# A minibinder against an HPt domain-containing protein

A phenylalanine lay in the middle of the binding site, its aromatic ring set among helices that also carried aliphatic, polar and charged side chains. It belonged to the target, an HPt domain-containing protein from Paracoccaceae. All structures and outcomes here were computed, and none was checked by experiment.

Target sequence: MMIDVDVITEVRETLGDDTFRAFVKRMLAEVEETTARLTQLLAEGDFETLARTAHRTSGSAASIGAKALHAALKEIENVARTEDAVRRLPQLIAAIPGRAQETGDALISAVAG

Starting binder, 64 residues: MKEELERLRKKIKGMNEDEARRALRELIRRFIETGSIEGAGEAIRRAREIYREYKEYMRRKEGQ

Predicted structure:
Amino acid sequence: MMIDVDVITEVRETLGDDTFRAFVKRMLAEVEETTARLTQLLAEGDFETLARTAHRTSGSAASIGAKALHAALKEIENVARTEDAVRRLPQLIAAIPGRAQETGDALISAVAG
Amino acid sequence: MKEELERLRKKIKGMNEDEARRALRELIRRFIETGSIEGAGEAIRRAREIYREYKEYMRRKEGQ
């Protein structure tokens, strides 16, 4: 649910645990920057750039099995393209830091055990 | 990044499995450290594809 174990297993088999952990660390740092960017784009009303920014980060999350983070970013992308964007995006964006932390912890625990 | 991965796709056919994994890990590690997060994620996806293709190639070669 939080992570995609099949994806994680394949990444670990191909690239090793050190490379996997390096990407997780890099992804979490990027999510912090992405959240700030999404907040600014929302304030500017630039929903097209907001959707594209969320799309790029969601793809990175999916690449290593960060399932819950991927889903949260995908929802932001989808909502940004709707008439409900102004109403819904503030709460969805505010939830990203917590979702990222939860997903990151699950990813690290999966390779620790 | 695309060019480096395509060169490796061809090159690993001459490697054993340990060498292939090492080469992929080293290349992807560099992309993680030096590229955008979007680019590193795409590189990981392509590396998985390359390794799957390599294993199929080795399976067919060994079965002969």

The binder faced that residue, the target's Phe23, with its second and third helices. Every substitution was made in the binder, each time on the best design so far.

## The rim and the nonpolar centre

With glutamine in place of Arg21, the predicted interaction with the target was essentially unaffected, and the starting design stayed. On the second helix, the arginine had only grazed the target's Glu13 and Thr14. Glutamine formed a hydrogen bond to the backbone of Glu13, but at the rim, where water competes, such a bond may be worth little.

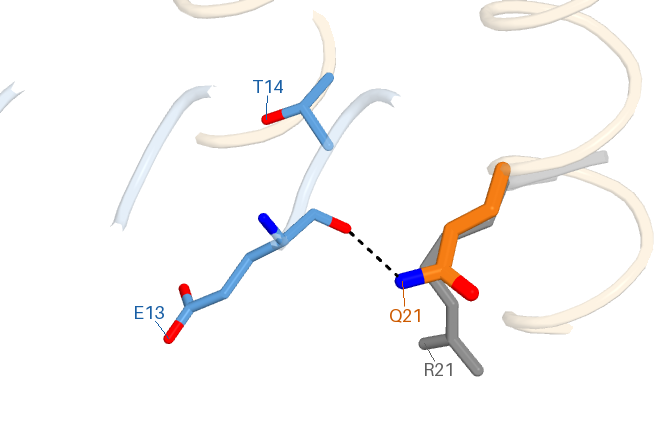
Glutamine in place of Arg21 near the target's Glu13 and Thr14, with the old side chain gray, the new one orange and target residues blue. Only one of the repeated predictions is pictured each time, with dashes for its possible hydrogen bonds; the text follows the consensus of the predictions, so the two can differ.

The variant with valine in place of Ile37 seemed, as modelled, to bind far more strongly, and it became the best design so far. At the start of the third helix, isoleucine had rested against the target's Phe23, Arg26, Met27 and Glu30, with a backbone hydrogen bond to Ser60. Valine kept Phe23, Arg26 and Glu30, while the binder's Arg29 gained contact with the target's Thr19. Valine is similarly branched but one carbon smaller, which may have let the helices settle more comfortably.

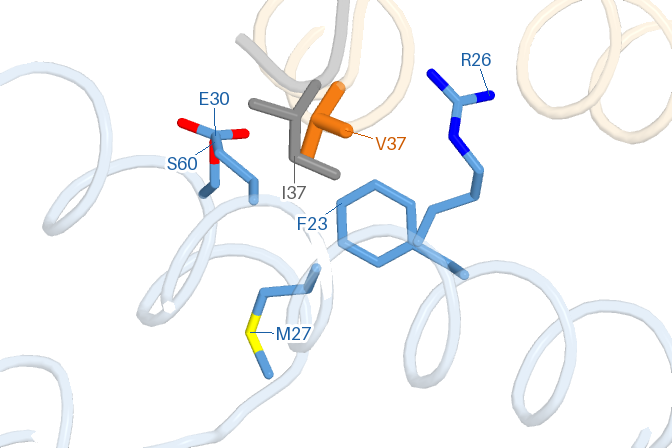
Valine in place of Ile37, with the target's Phe23, Arg26, Met27, Glu30 and Ser60.

Tyrosine in place of Ile28 gave a far weaker predicted binder and was set aside. From the second helix, isoleucine had leaned on the target's Leu15. The variant could not be placed reliably, so crowding by the large ring was only a possible explanation.

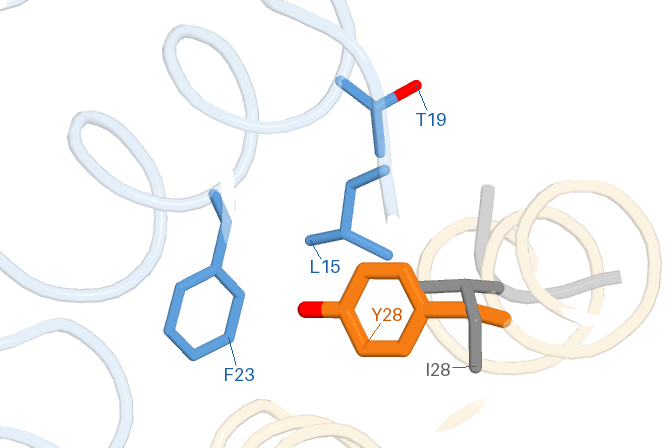
Tyrosine in place of Ile28, with the target's Leu15, Thr19 and Phe23.

Modelled in complex with the target, the variant with alanine in place of Val37 appeared weaker, so valine stayed. Alanine touched the target's Glu30 and made backbone hydrogen bonds to Glu30 and Ser60, but no longer reached Phe23 or Arg26. Together with the isoleucine result, this suggested a preference for intermediate size.

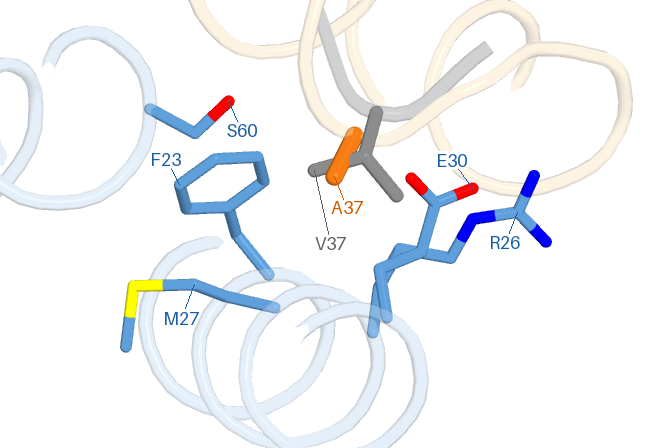
Alanine in place of Val37, with the target's Phe23, Arg26, Glu30 and Ser60.

Against the best design so far, alanine in place of Ile28 sharply lowered predicted affinity, and isoleucine was retained. No dependable pose emerged to show what became of the contact with the target's Leu15. Since both a larger and a smaller side chain fared badly, this position probably needed a close aliphatic fit.

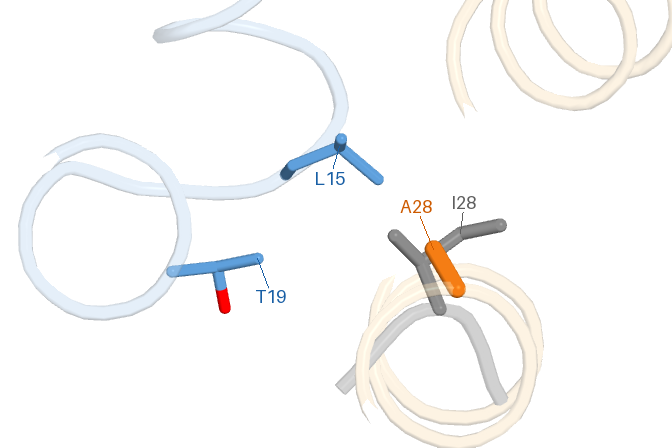
Alanine in place of Ile28, with the target's Leu15 and Thr19.

There was reason to expect much weaker binding with asparagine in place of Ile44, which was not kept. Midway along the third helix, isoleucine had covered the target's Leu15 and Phe23. Asparagine held on to Phe23 and hydrogen-bonded to the backbone of the target's Ser63, but lost Leu15. The binder's Val37 also came away from Phe23 and Arg26, although its Ile32 gained packing against Arg26. Burying a polar amide here probably cost more than the new bond repaid.

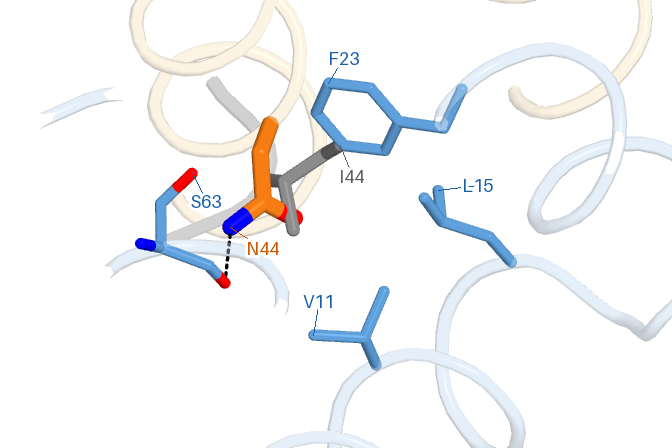
Asparagine in place of Ile44, with the target's Val11, Leu15, Phe23 and Ser63.

## Around the target's Thr19, Ser63 and Glu30

The predicted interaction benefited from aspartate in place of Arg29, and this variant became the best design so far. Arginine, on the second helix, had simply lain against the target's Thr19. Aspartate kept that contact and added a hydrogen bond, plausibly because its short carboxylate was well placed to accept one from the threonine.

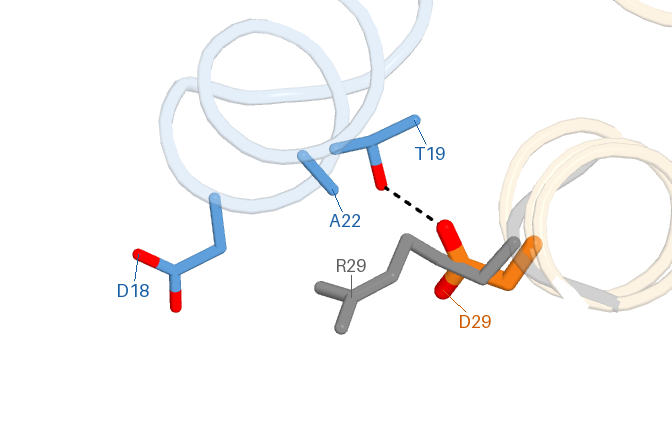
Aspartate in place of Arg29, with the target's Asp18, Thr19 and Ala22.

A variant with proline in place of Glu17 and glutamate in place of Arg45 seemed to bind more strongly in the model, and both substitutions were carried forward. Position 17, early in the second helix, made no lasting target contact before or after. Arg45, on the third helix, had met the target's Gly59 and Ser63 in the starting design but by now lacked a steady partner, whereas glutamate settled against Ser63. Proline can stabilize the start of a helix, so either substitution, or both, could have been responsible. The binder's Arg48 also gained contact with the target's Val7.

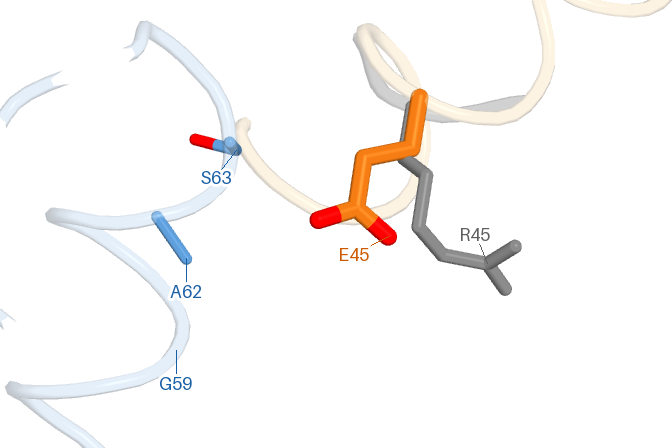
Glutamate in place of Arg45, with the target's Gly59, Ala62 and Ser63.

On this updated design, alanine in place of Val37 again gave a weaker predicted binder and was dropped. Valine now touched the target's Phe23, Arg26, Met27 and Glu30, while alanine reached only Glu30. A lone methyl group apparently left too much of this surface uncovered.

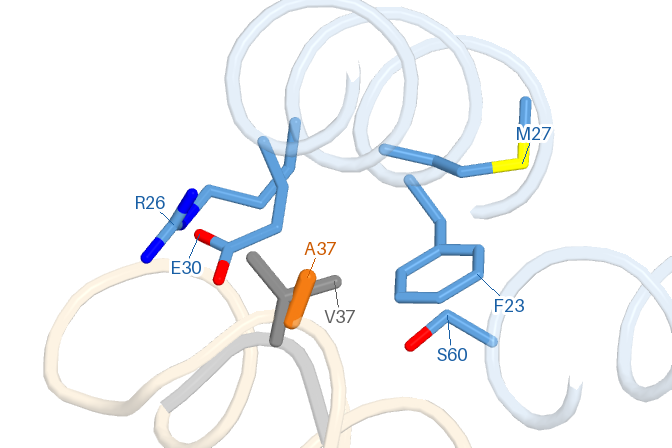
Alanine in place of Val37, with the target's Phe23, Arg26, Met27 and Glu30.

In the modelled complex, the variant with glutamate in place of Asp29 looked far weaker, so aspartate stayed. Both residues touched and hydrogen-bonded to the target's Thr19, so the contacts did not explain the difference. The extra methylene may have made the same bond more costly to hold.

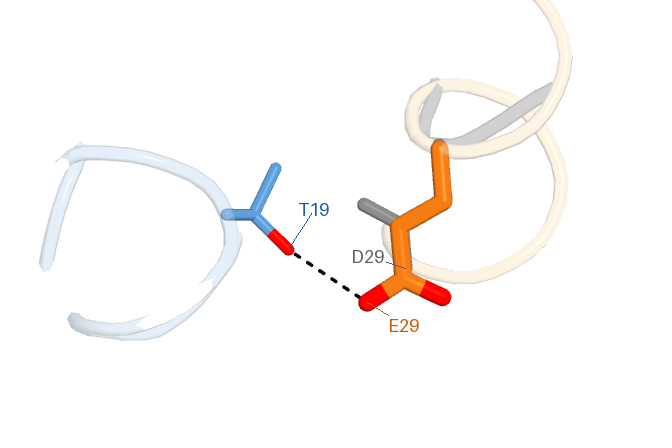
Glutamate in place of Asp29, with the target's Thr19.

## The charged flanks and the surface between them

Relative to the best design so far, lysine in place of Arg52 left predicted affinity about level, and arginine was kept. Both lay against the target's Glu10 from the third helix, but only arginine formed a salt bridge. That ion pair therefore seemed to contribute little.

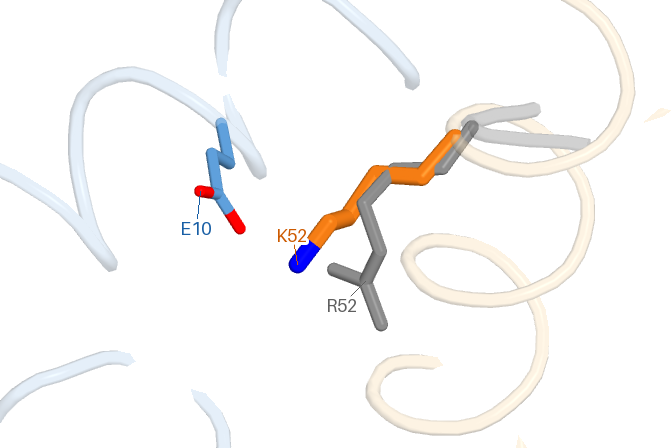
Lysine in place of Arg52, with the target's Glu10.

Aspartate in place of Lys2, together with leucine in place of Asp29, was expected to weaken binding greatly, and neither was kept. Position 2, on the first helix, had no stable target contact in either form. Leucine still touched the target's Thr19 but lost the hydrogen bond. That loss was the likelier cause, though the pairing left it unproven.

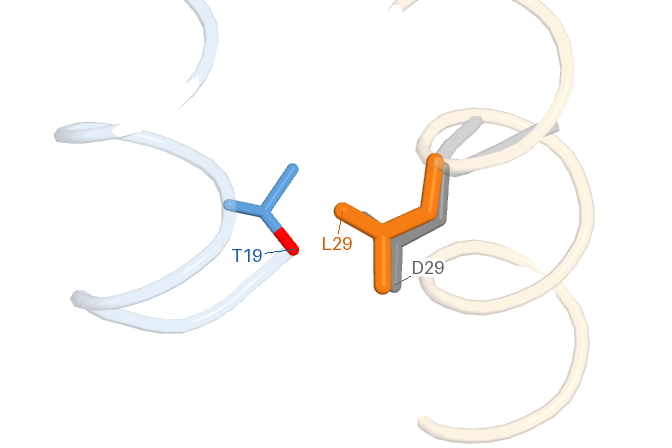
Leucine in place of Asp29, with the target's Thr19.

With leucine in place of Asp29 and aspartate in place of Glu38, the predicted interaction suffered badly, and the pair was discarded. Leucine now scarcely reached the target's Thr19. On the third helix, Glu38 had rested against the target's Arg56, and aspartate did so with a salt bridge as well. Leucine's presence in both paired variants pointed to position 29, although it was never tested alone.

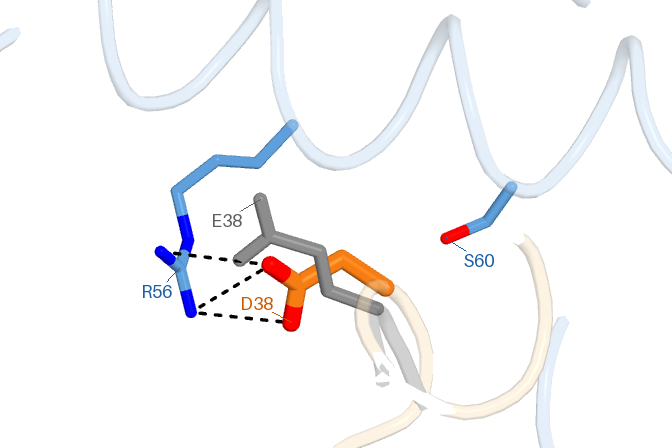
Aspartate in place of Glu38, with the target's Arg56 and Ser60.

The variant with tyrosine in place of Ile32 seemed, by prediction, to bind far less strongly and was not carried forward. Late in the second helix, isoleucine had fitted against the target's Ala22 and Phe23, with a backbone hydrogen bond to Arg26. The ring may have been too bulky for that space, but there was no trustworthy pose to confirm it.

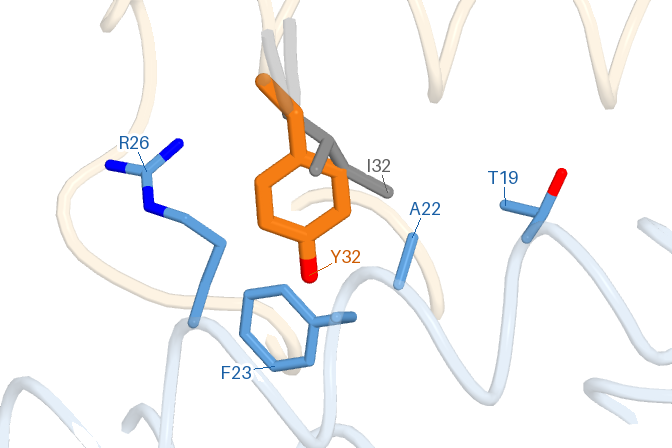
Tyrosine in place of Ile32, laid onto the earlier design's pose, with the target's Thr19, Ala22, Phe23 and Arg26.

Aspartate in place of Val37 plus phenylalanine in place of Arg48 made a far weaker predicted binder, which was set aside. Valine had covered the target's Phe23 and its neighbours, while Arg48, on the third helix, had lain along the target's Val7, Glu10 and Val11 and formed a salt bridge with Glu10. The variant's placement was uncertain. A charge beside Phe23, the removal of Glu10's partner, or both could have done the harm.

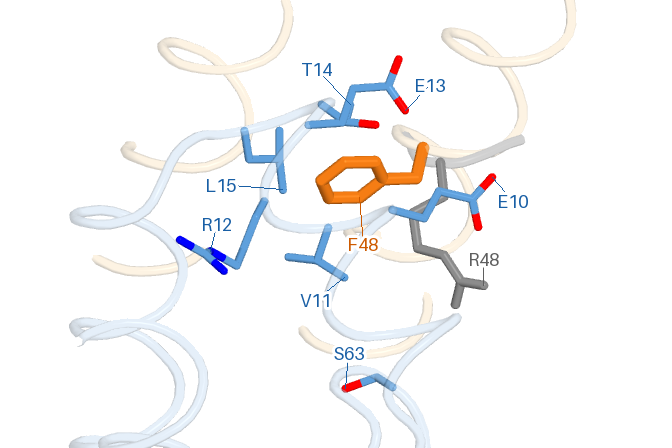
Phenylalanine in place of Arg48, laid onto the earlier design's pose, with target residues including Glu10, Val11 and Thr14.

Modelled with the target, the variant with tyrosine in place of Glu45 and valine in place of Arg52 appeared far weaker and was not kept. Tyrosine lost glutamate's contact with the target's Ser63. Valine only brushed the target's Glu10, giving up arginine's packing and salt bridge. Since lysine had been tolerated without that bridge, lost packing at either position seemed the better explanation.

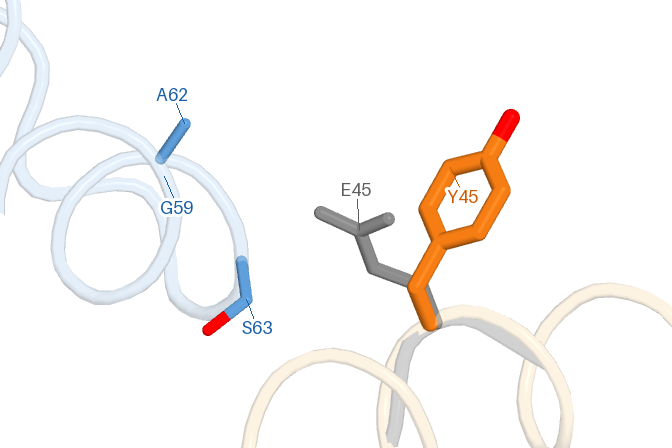
Tyrosine in place of Glu45, with the target's Gly59, Ala62 and Ser63.

## The interface as a whole

The best design overall carried proline in place of Glu17, aspartate in place of Arg29, valine in place of Ile37 and glutamate in place of Arg45. Its interface was modelled with confidence, and it was predicted to bind far better than the starting design.

Final sequence: MKEELERLRKKIKGMNPDEARRALRELIDRFIETGSVEGAGEAIERAREIYREYKEYMRRKEGQ

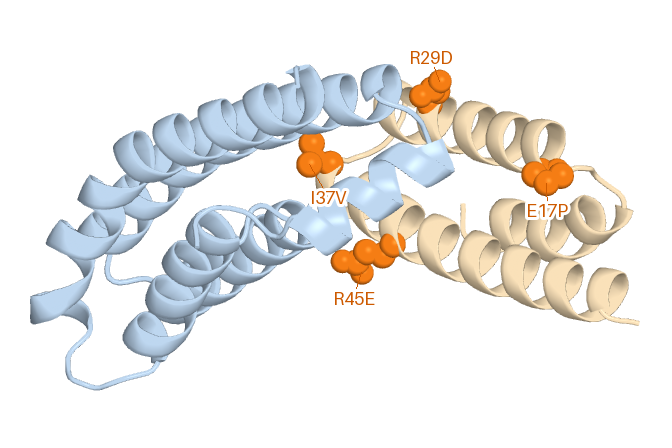
The final complex, with the target pale blue, the binder pale orange and the side chains that differ from the start as orange spheres.

The predictions favored closely fitted aliphatic side chains over the target's Leu15 and Phe23: isoleucine at binder positions 28, 32 and 44, and valine at 37. Beside this core, they favored a short hydrogen-bond acceptor, aspartate, at position 29 facing the target's Thr19. Near the target's Glu10, either arginine or lysine served at position 52. Support for the binder's Pro17, Glu45 and Arg48 was less direct, coming only from paired substitutions.

The choices to avoid, by the same predictions, were tyrosine at 28 or 32, alanine at 28 or 37, the larger isoleucine at 37, a polar amide at 44 and longer side chains at 29. Across this surface, they rewarded a side chain of suitable size and character more consistently than an added hydrogen bond or salt bridge.